A tryptophan on a helix is the landmark of this site on a BACK domain-containing protein from Sulfolobaceae. Beside it lie a methionine and a tyrosine, and the target's proline-rich C-terminal tail runs nearby. The binder is a 126-residue nanobody. All structures and outcomes here are computed predictions, untested by experiment.

Target sequence: MELCQRCNKREAKYIVGGRRLCETCARDEIVKRVRKEIHNSKMFSFKDKVVIIVPDNLNQLAEILSQIVGKACYTCKLQIDKVNIKTEINTDSNINDYIWKIIMYSKSLADYKVKILPFPSNFFLAYLLYSVSTKDYSYINYVTSYKLLSDGTRFFIPLYSISLLELNAFGEIKEISFNDEIFDAIFRWVNTQLAENYELFHTFIASTSLFNSARCKSCDAFIESGEYCARCKRTLTSPFPPY

Starting nanobody: QVQLQESGGGLVQPGGSLRLSCAASGFPFGDFNMYWVRQAPEKGLEWVSTITAIEDKTYYKDSVKGRFTVSRDNAKNTLYLQMNSLKPEDAAQYYCAKIDYSNYDPGKITIDSLYRGQGTQVTVSS

Predicted starting complex, target first:
Amino acid sequence: MELCQRCNKREAKYIVGGRRLCETCARDEIVKRVRKEIHNSKMFSFKDKVVIIVPDNLNQLAEILSQIVGKACYTCKLQIDKVNIKTEINTDSNINDYIWKIIMYSKSLADYKVKILPFPSNFFLAYLLYSVSTKDYSYINYVTSYKLLSDGTRFFIPLYSISLLELNAFGEIKEISFNDEIFDAIFRWVNTQLAENYELFHTFIASTSLFNSARCKSCDAFIESGEYCARCKRTLTSPFPPY
Amino acid sequence: QVQLQESGGGLVQPGGSLRLSCAASGFPFGDFNMYWVRQAPEKGLEWVSTITAIEDKTYYKDSVKGRFTVSRDNAKNTLYLQMNSLKPEDAAQYYCAKIDYSNYDPGKITIDSLYRGQGTQVTVSS
């Protein structure tokens, strides 16, 4: 039996920050990490109205995220709502279309000061590798803990630096699929790597990257030229019917 | 919360004109395509017109081309539909609408999936 490396009293059951911790200490370390990020970013004010965006495939993470933010900013007295988004990827779409839908939906929620996204570090490392593999860097500038769009839309990604392995302290996390064959393959590999080397995320992020490209005025995607990315231009210059 | 409030409907004779307005709030109006749809009694929803977020491109159902003009004022968050040469078949409840991206599927966009206001009644009678 190995004792918790923080309290030295309870059995170590989880890995957080490379340490073996009991459930109580593991959860507390994660909450403390999110609290620090909230404080450093000045993310919330007292009684702010905020919303967690819940993609179909991330319901479990969104529930865990809600618990963590609630504890991390207890004194903020936030009004935290949740909204679901259907994120099915079909034969003509990929992970970038998934991200685009989330951005566009989030922009329509202007009554909420902050849109909170339930993506863990595994997602962002996978997206970085996906971008290199496909040579499509559209949303690599969303590999961050917070983002402000030109229209005032504000994203917070409190799990940005927290792995699925670490989040097991809040309950066993079921396998996640995005139904993008390439992205899912990379995501599964990343999940294995972050389980064995928790510092891998920081290494890849620190070694990034080249990002002084033009930005889409609507979704902030990287573009080579012009004012709008292909996704926004295709959608936002086309008639609705016939579709 | 997204709010769309239509106004300007009423009773008009065939050949007459009406101008519908839609006051929008709760979202960055200029970043979204806006639509006019209509519903006659005991009929399904019917697309009427689109004005796009990028380049303000306008599109019309064939039966209203040349008679209806859609426009927007992004500074006032207002969508307009100028309806001229009205016909009895134009009588309907008219709705201002936008795409609901919470259930968006680019291969399966349906008129029923649009977020709509309460509508404004247009009646055309001799």
């Amino acid at each position: 039996m190995e004792l918790c490396q923080r309290c030295n009293k309870r059995e170590a059951k989880y890995i957080v920050g490379g340490r073996r911790l009991c459930e109580t200490c593991a959860r507390d370390e994660i909450v403390k990490r999110v609290r620090k990020e909230i404080h450093n970013s000045k993310m919330f004010s007292f009684k702010d109205k905020v919303v967690i965006i819940v993609p179909d495939n991330l319901n479990q993470l969104a529930e865990i995220l809600s618990q963590i933010v609630g504890k991390a900013c207890y004194t903020c007295k936030l009004q935290i709502d949740k909204v679901n988004i259907k994120t099915e990827i079909n034969t003509d779409s990929n992970i970038n279309d998934y991200i685009w839908k989330i951005i566009m939906y989030s922009k329509s929620l202007a009554d909420y000061k902050v849109k909170i996204l339930p993506f863990p570090s595994n997602f962002f490392l996978a997206y970085l590798l996906y971008s290199v593999s496909t040579k499509d860097y559209s949303y690599i500038n969303y590999v961050t803990s917070y983002k402000l769009l030109s229209d005032g839309t504000r994203f917070f990604i409190p799990l940005y630096s927290i792995s699925l392995l670490e989040l097991n302290a809040f309950g066993e996390i079921k396998e996640i699929s995005f139904n993008d064959e390439i992205f899912d393959a990379i995501f599964r590999w990343v999940n294995t790597q972050l389980a064995e080397n928790y510092e891998l995320f920081h290494t890849f992020i620190a070694s990034t990257s080249l990002f002084n490209s033009a930005r889409c005025k609507s979704c902030d995607a990287f573009i080579e030229s012009g004012e709008y990315c292909a996704r926004c231009k295709r959608t936002l210059t086309s008639p609705f019917p016939p579709y | 919360q997204v709010q769309l409030q239509e106004s300007g409907g009423g009773l008009v004779q065939p050949g007459g004109s009406l101008r519908l307005s839609c006051a929008a709030s709760g979202f960055p109006f200029g970043d979204f395509n806006m639509y006019w749809v209509r519903q006659a009694p005991e009929k399904g929803l019917e697309w009427v017109s689109t004005i796009t977020a990028i380049e303000d491109k306008t599109y019309y159902k064939d039966s209203v081309k040349g008679r209806f003009t859609v426009s927007r004022d992004n500074a006032k968050n207002t969508l307009y539909l100028q309806m001229n040469s009205l016909k009895p078949e134009d009588a309907a409840q008219y709705y201002c609408a936008k795409i609901d991206y919470s259930n968006y599927d680019p291969g399966k966009i349906t008129i029923d999936s649009l977020y709509r206001g309460q509508g404004t009644q247009v009646t055309v009678s001799s």

Numbering is sequential along each chain, not by an antibody scheme, and residues are the binder's unless assigned to the target. Initially, CDR1 lies mainly against the target helix around Lys107, CDR2 follows the tail, and CDR3 touches both. Each round is compared with the template, the best design so far.

Round 1 introduces p.Thr52Met/p.Ala53Trp/p.Asp100Met/p.Tyr101Met. In CDR2, Thr52 rests on target Leu236 and Thr237, and Ala53 pairs its backbone with that leucine's. In CDR3, Asp100 grazes target Tyr105, while Tyr101 lies against target Trp100, Met104 and Tyr105. In predicted binding, the advantage goes to the template by a wide margin. The variant cannot be placed reliably. Bulkier CDR2 residues may crowd the tail, but no single substitution can be blamed.

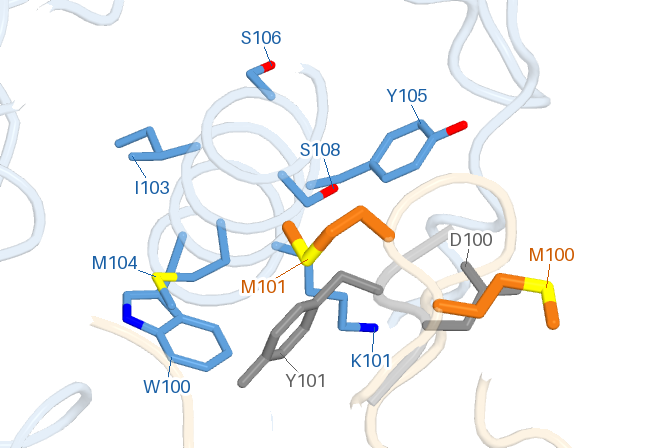
The sites of p.Tyr101Met/p.Asp100Met beside target Trp100, Met104 and Tyr105, with old side chains gray, new ones orange and target residues blue. Here and below, any dashes link polar atoms that lie close in one sampled model; only those that persist from model to model count as bonds in the text.

Round 2 tries p.Ser102Phe/p.Asn103Asp/p.Ile109Tyr/p.Ile111Pro, all in CDR3. Ser102 touches target Tyr105 and shares a backbone hydrogen bond with target Lys86, which Asn103 brushes. Both isoleucines lean on target Phe240. Against the template, the variant is predicted to bind more weakly. Phe102 meets target Ile85, Lys86 and Tyr105 without the backbone bond, Tyr109 shifts to target Pro242, and Asp103 and Pro111 make no lasting contact. Leu114 also leaves target Phe240, so lost nonpolar cover for that ring may contribute.

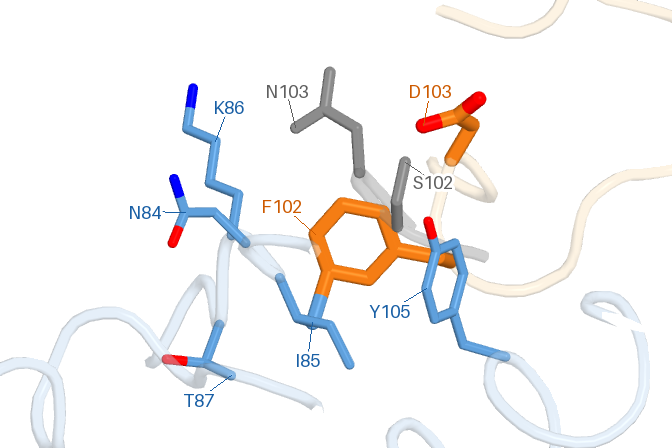
The sites of p.Ser102Phe/p.Asn103Asp near target Ile85, Lys86 and Tyr105.

Round 3 brings p.Asp31Asn/p.Pro106Phe/p.Gly107Tyr/p.Ile109Met. In CDR1, Asp31 forms a salt bridge with target Lys107 but sits near the like charge of target Asp151. In CDR3, Pro106 and Gly107 have no steady partner, and Ile109 touches target Phe240. Predicted binding after these substitutions is improved, and the variant becomes the template.

Phe106 now lies against target Trp100, Arg231 and Arg234. Tyr107 reaches target Asp92, Ser93 and Asp97, hydrogen bonding to Asp97 and the Asp92 backbone. Met109 spans target Phe240 and Pro241, while Asn31 gives up both the salt bridge and the repulsion. The new rings plausibly help by covering unused surface, though their share cannot be separated.

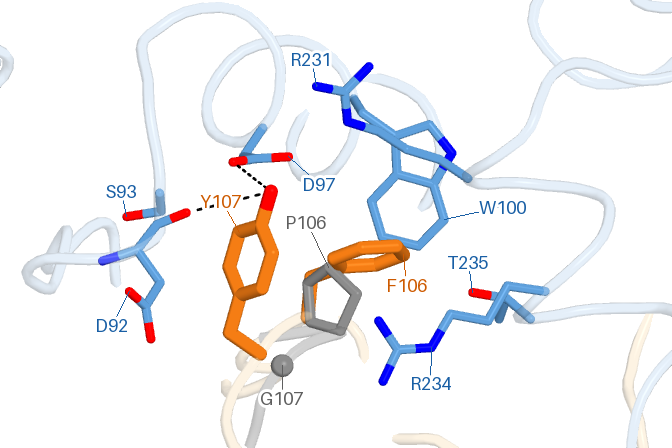
The sites of p.Gly107Tyr/p.Pro106Phe among target Asp92, Asp97, Trp100 and Arg234.

Round 4 tests p.Thr52Ser/p.Tyr104Arg/p.Tyr107Leu/p.Ile111Val. Thr52 touches target Thr237, Tyr104 in CDR3 meets target Trp100 and Lys101, Tyr107 bonds to target Asp92 and Asp97, and Ile111 touches target Phe240. With these substitutions, the modelled complex is far weaker, and no dependable pose emerges. Leucine cannot make tyrosine's side-chain hydrogen bonds, and arginine brings positive charge toward target Lys101, so either might contribute.

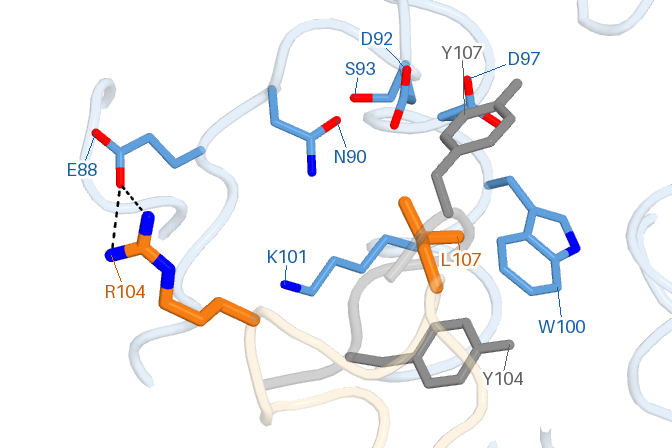
The sites of p.Tyr107Leu/p.Tyr104Arg with target Asp92, Asp97, Trp100 and Lys101.

Round 5 makes p.Tyr101Trp alone, enlarging a ring that touches target Trp100, Met104, Tyr105 and Thr235. The short version is that worse binding is expected. Tryptophan keeps those partners and adds target Ser108, but Tyr107 loses its hydrogen bond to target Asp97. Perhaps the position fits tyrosine closely and a different shape disturbs the loop. Touching more of the target need not mean fitting it better.

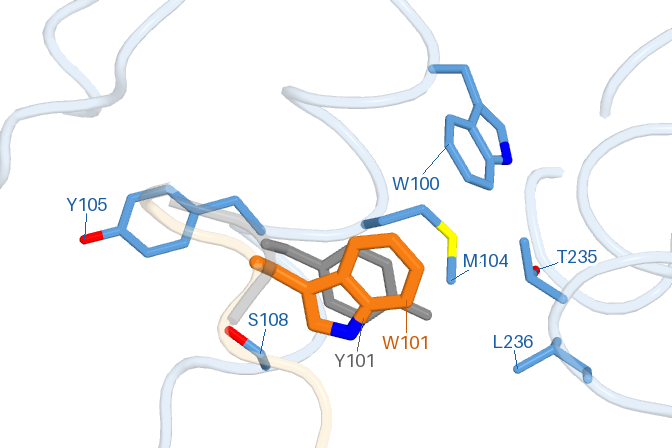
The p.Tyr101Trp substitution against target Trp100, Met104, Tyr105 and Ser108.

Round 6 combines p.Asn33Tyr/p.Tyr59Val/p.Tyr101Met/p.Tyr107Lys. Asn33 in CDR1 hydrogen bonds to the target backbone at Thr235 and Ser238, as Tyr59 in CDR2 does at target Thr237. Tyr101 sits on the helix, and Tyr107 by target Asp92 and Asp97. The binding prediction strongly favors the template. The variant's placement is uncertain, possibly because hydrogen bonding and aromatic packing are disrupted in several places at once.

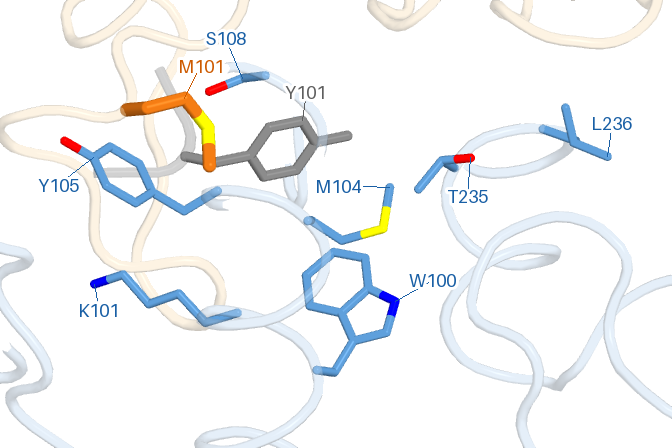
The p.Tyr101Met substitution beside target Trp100, Met104 and Tyr105.

Round 7 removes a hydroxyl with p.Tyr104Phe. Tyr104 rests on target Trp100, and its backbone hydrogen bonds to target Lys101. Compared with the template, the variant is predicted to bind more tightly, and it takes over. Phe104 keeps both interactions and also reaches target Phe240, while Ala53 regains its backbone bond to target Leu236. A purely nonpolar ring probably suits the space between these target aromatics better.

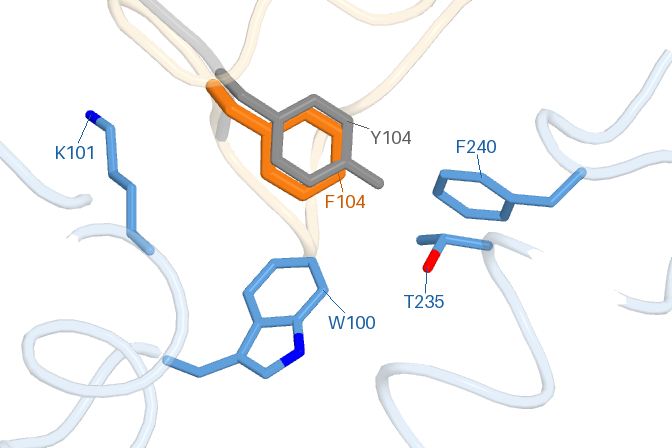
The p.Tyr104Phe substitution with target Trp100, Lys101 and Phe240.

Round 8 applies p.Ile54Thr/p.Tyr59Lys/p.Thr110Val/p.Ile111Val. In CDR2, Ile54 nestles against target Tyr228, Leu236 and Thr237, and Tyr59 against target Ser238 and Pro239. In CDR3, Thr110 and Ile111 skim target Pro241. Computed binding afterward is sharply reduced. Thr54 hardly reaches the old partners and loses a backbone bond to target Leu236. Lys59 keeps target Pro239, the valines lie toward target Pro242, and Tyr35 leaves target Phe240. Poorer nonpolar packing along the tail is a likely cause.

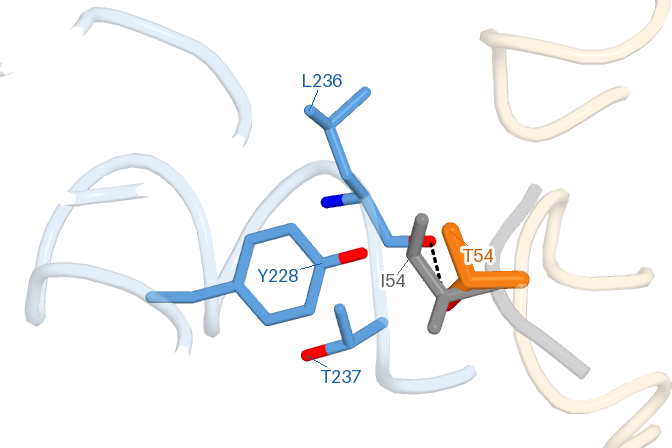
The p.Ile54Thr substitution beside target Tyr228, Leu236 and Thr237.

Round 9 examines p.Thr52Gln, where threonine sits against target Thr237 and Ser238. When glutamine is introduced, the predicted complex is much weaker. Gln52 hydrogen bonds to the backbone of both residues, but Ala53 and Ile54 lose their backbone bonds to target Leu236, and Asn33 trades its bond to target Ser238 for one to that leucine. Threonine's compact, branched shape may be what keeps CDR2 aligned with the tail.

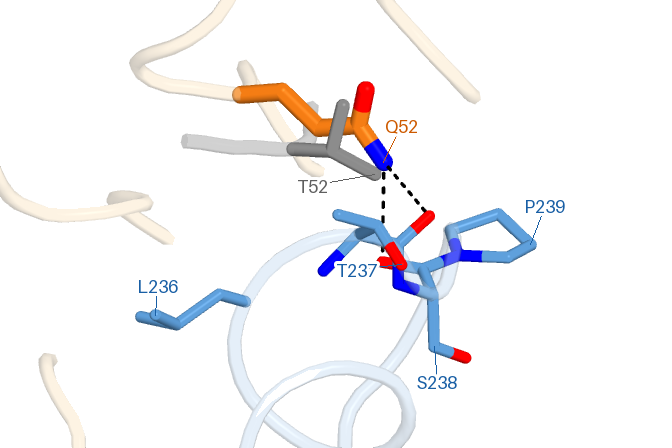
The p.Thr52Gln substitution along target Leu236, Thr237 and Ser238.

Round 10 turns to p.Asn33Asp. Asn33 touches target Leu236 and bonds to the target backbone at Thr235 and Ser238. In short, much worse binding is predicted. There is no trustworthy pose to inspect, but chemistry suggests a reason. Asparagine's amide can donate hydrogen bonds to backbone carbonyls, whereas aspartate, though nearly identical in shape, cannot and carries a negative charge.

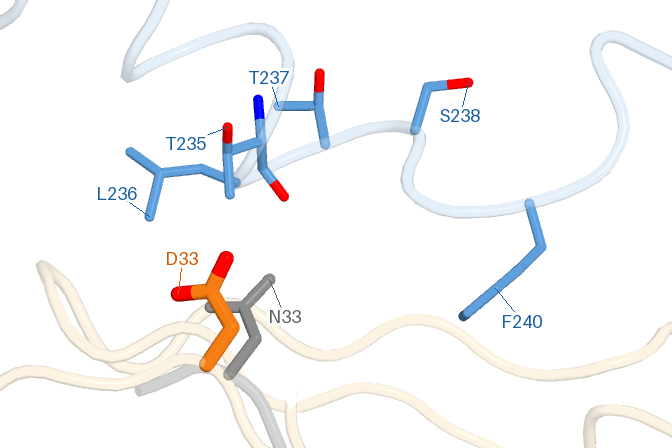
The p.Asn33Asp substitution near target Thr235, Leu236 and Ser238.

Round 11 makes the same exchange in CDR3, p.Asn103Asp, where asparagine only brushes target Lys86 and Lys101. In predicted binding, variant and template roughly tie, so the template stays. Asp103 gains a salt bridge with target Lys86. Such a pair may only just repay the cost of drawing both charges away from water.

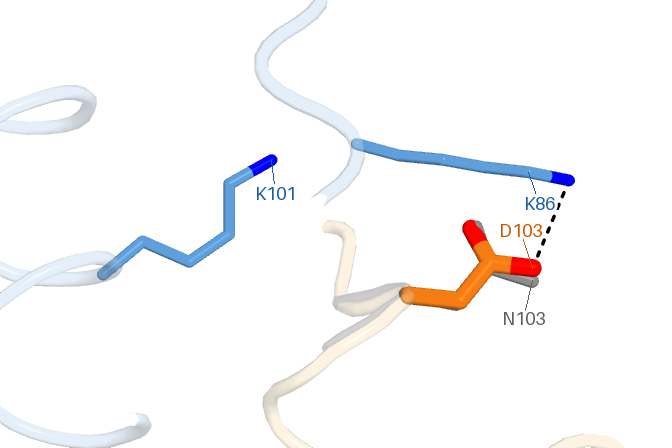
The p.Asn103Asp substitution with target Lys86 and Lys101.

Round 12 pairs p.Pro28Leu/p.Thr110Tyr. Pro28 in CDR1 rests on target Ser108, and Thr110 grazes target Pro241. Set against the template, the variant is expected to bind more tightly, and both substitutions are carried forward. Leu28 touches target Lys107 and Asp151 and forms a backbone hydrogen bond with that lysine. Nearby, Val2 and Phe27 settle on target Ser108 and Gly26 bonds to target Ala110, although CDR3 loses hydrogen bonds to target Asn90 and Asp97. Leucine supplies the backbone NH that proline lacks, and Tyr110 finds no steady partner. This suggests a CDR1 effect, but neither substitution is tested alone.

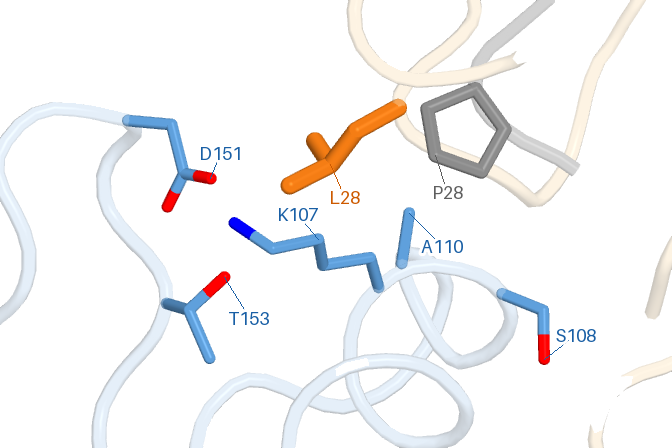
The p.Pro28Leu substitution beside target Lys107, Ser108 and Asp151.

Round 13 introduces p.Asn33Tyr/p.Tyr101Ile. Asn33 bonds to the tail's backbone, and Tyr101 covers target Trp100, Met104 and Tyr105. Modelled binding after the change is greatly reduced, with no convincing pose. Tyrosine probably cannot reproduce the amide's bonds, nor isoleucine the ring's flat face, and either loss could matter.

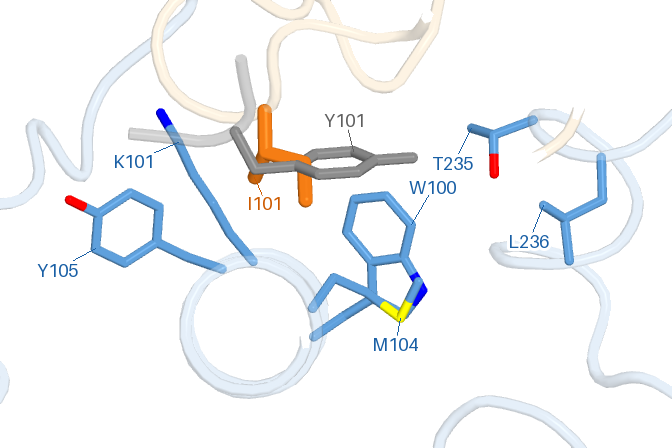
The p.Tyr101Ile substitution against target Trp100, Met104 and Tyr105.

Round 14 tries p.Tyr101Phe/p.Phe106Pro. Tyr101 has the same helix partners, while Phe106 bridges target Trp100, Arg234 and Thr235. With this pair in place, the computed complex is far weaker. Phe101 no longer touches target Trp100. Pro106 does, and gains a backbone bond to target Arg234, but gives up the packing there and on target Thr235. Leu28 also parts from target Lys107. The missing hydroxyl at 101, the missing aromatic ring at 106, or both may be responsible.

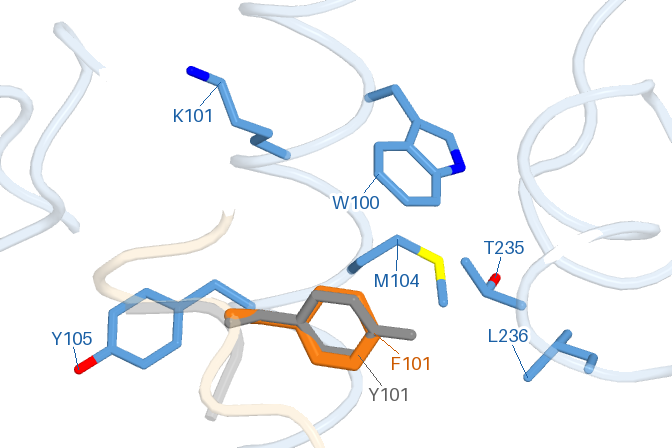
The p.Tyr101Phe substitution with target Trp100, Met104 and Tyr105.

Round 15 tests p.Thr52Leu/p.Phe106Val. Thr52 touches target Thr237 and Ser238, and Phe106 again spans target Trp100, Arg234 and Thr235. Briefly put, far worse binding is expected. Leu52 retains only target Thr237, Val106 only target Trp100, and CDR1 loses backbone bonds to target Lys107 and Ala110. Valine seems too short to bridge the helices, though replacing Thr52 could also account for the result.

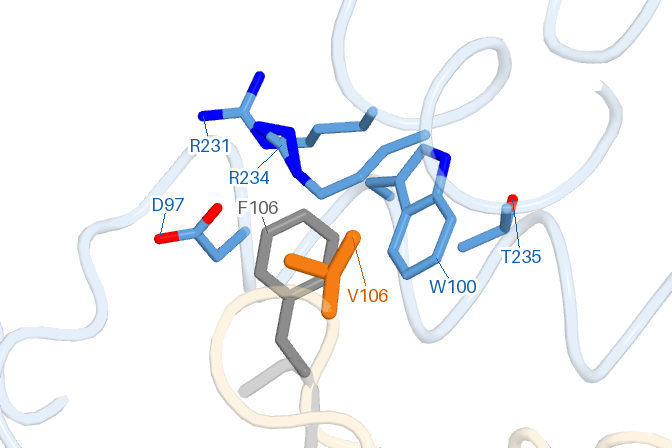
The p.Phe106Val substitution among target Trp100, Arg234 and Thr235.

Round 16 makes p.Ile111Arg, at a position with no stable target contact in this template. On predicted binding, the template holds a large advantage. Arg111 reaches target Tyr243, Phe106 adds target Asp97, and Val2 leaves target Ser108. These small shifts do not explain so large a drop.

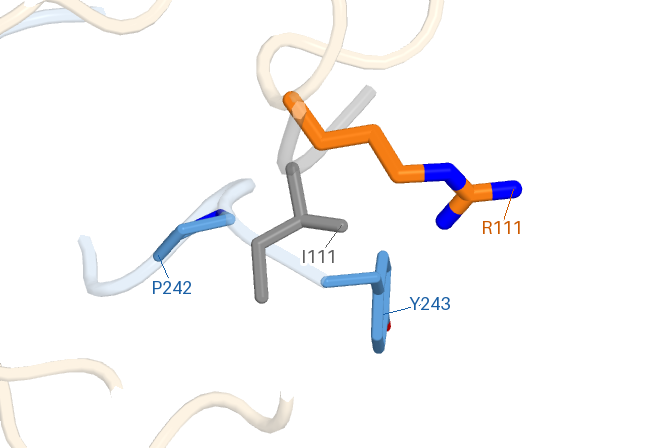
The p.Ile111Arg substitution near target Pro242 and Tyr243.

The best design is therefore the template from round 12, carrying p.Pro28Leu/p.Asp31Asn/p.Tyr104Phe/p.Pro106Phe/p.Gly107Tyr/p.Ile109Met/p.Thr110Tyr. It is predicted to bind far better than the starting nanobody, and its interface is modelled with confidence.

Final sequence: QVQLQESGGGLVQPGGSLRLSCAASGFLFGNFNMYWVRQAPEKGLEWVSTITAIEDKTYYKDSVKGRFTVSRDNAKNTLYLQMNSLKPEDAAQYYCAKIDYSNFDFYKMYIDSLYRGQGTQVTVSS

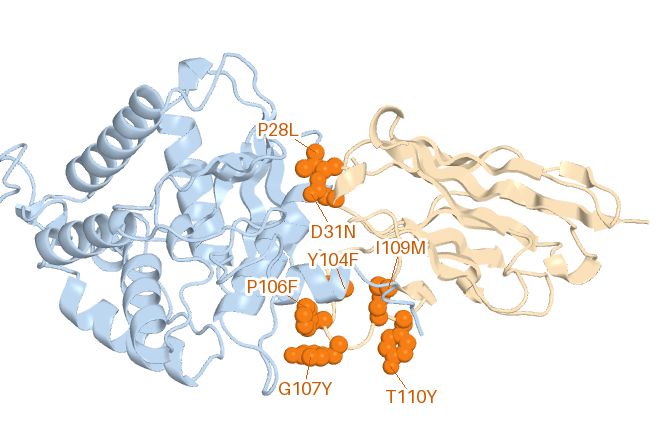
The whole final complex, with the target pale blue, the binder pale orange and side chains that differ from the start as orange spheres.

For this target, the predictions favor an aromatic CDR3 gathered around target Trp100: tyrosine at 101 and phenylalanine at 104, each supported by a single substitution, and phenylalanine at 106, supported only in combinations. Along the tail, they favor the hydrogen-bond donor Asn33 and a compact Thr52, with Ala53 and Ile54 paired to the backbone of target Leu236 and nonpolar side chains such as Met109 over target Phe240. Leu28 and a neutral Asn31 near target Lys107, and Tyr107 beside target Asp92, belong to favored combinations, though their individual worth is unknown.

The predictions argue against tryptophan at 101, aspartate at 33, glutamine at 52 and arginine at 111, and more tentatively against stripping rings from CDR3 or making position 54 polar. They give little reward for a salt bridge to target Lys86, and they favor preserving the backbone pairing with the tail over trading it for new side-chain bonds.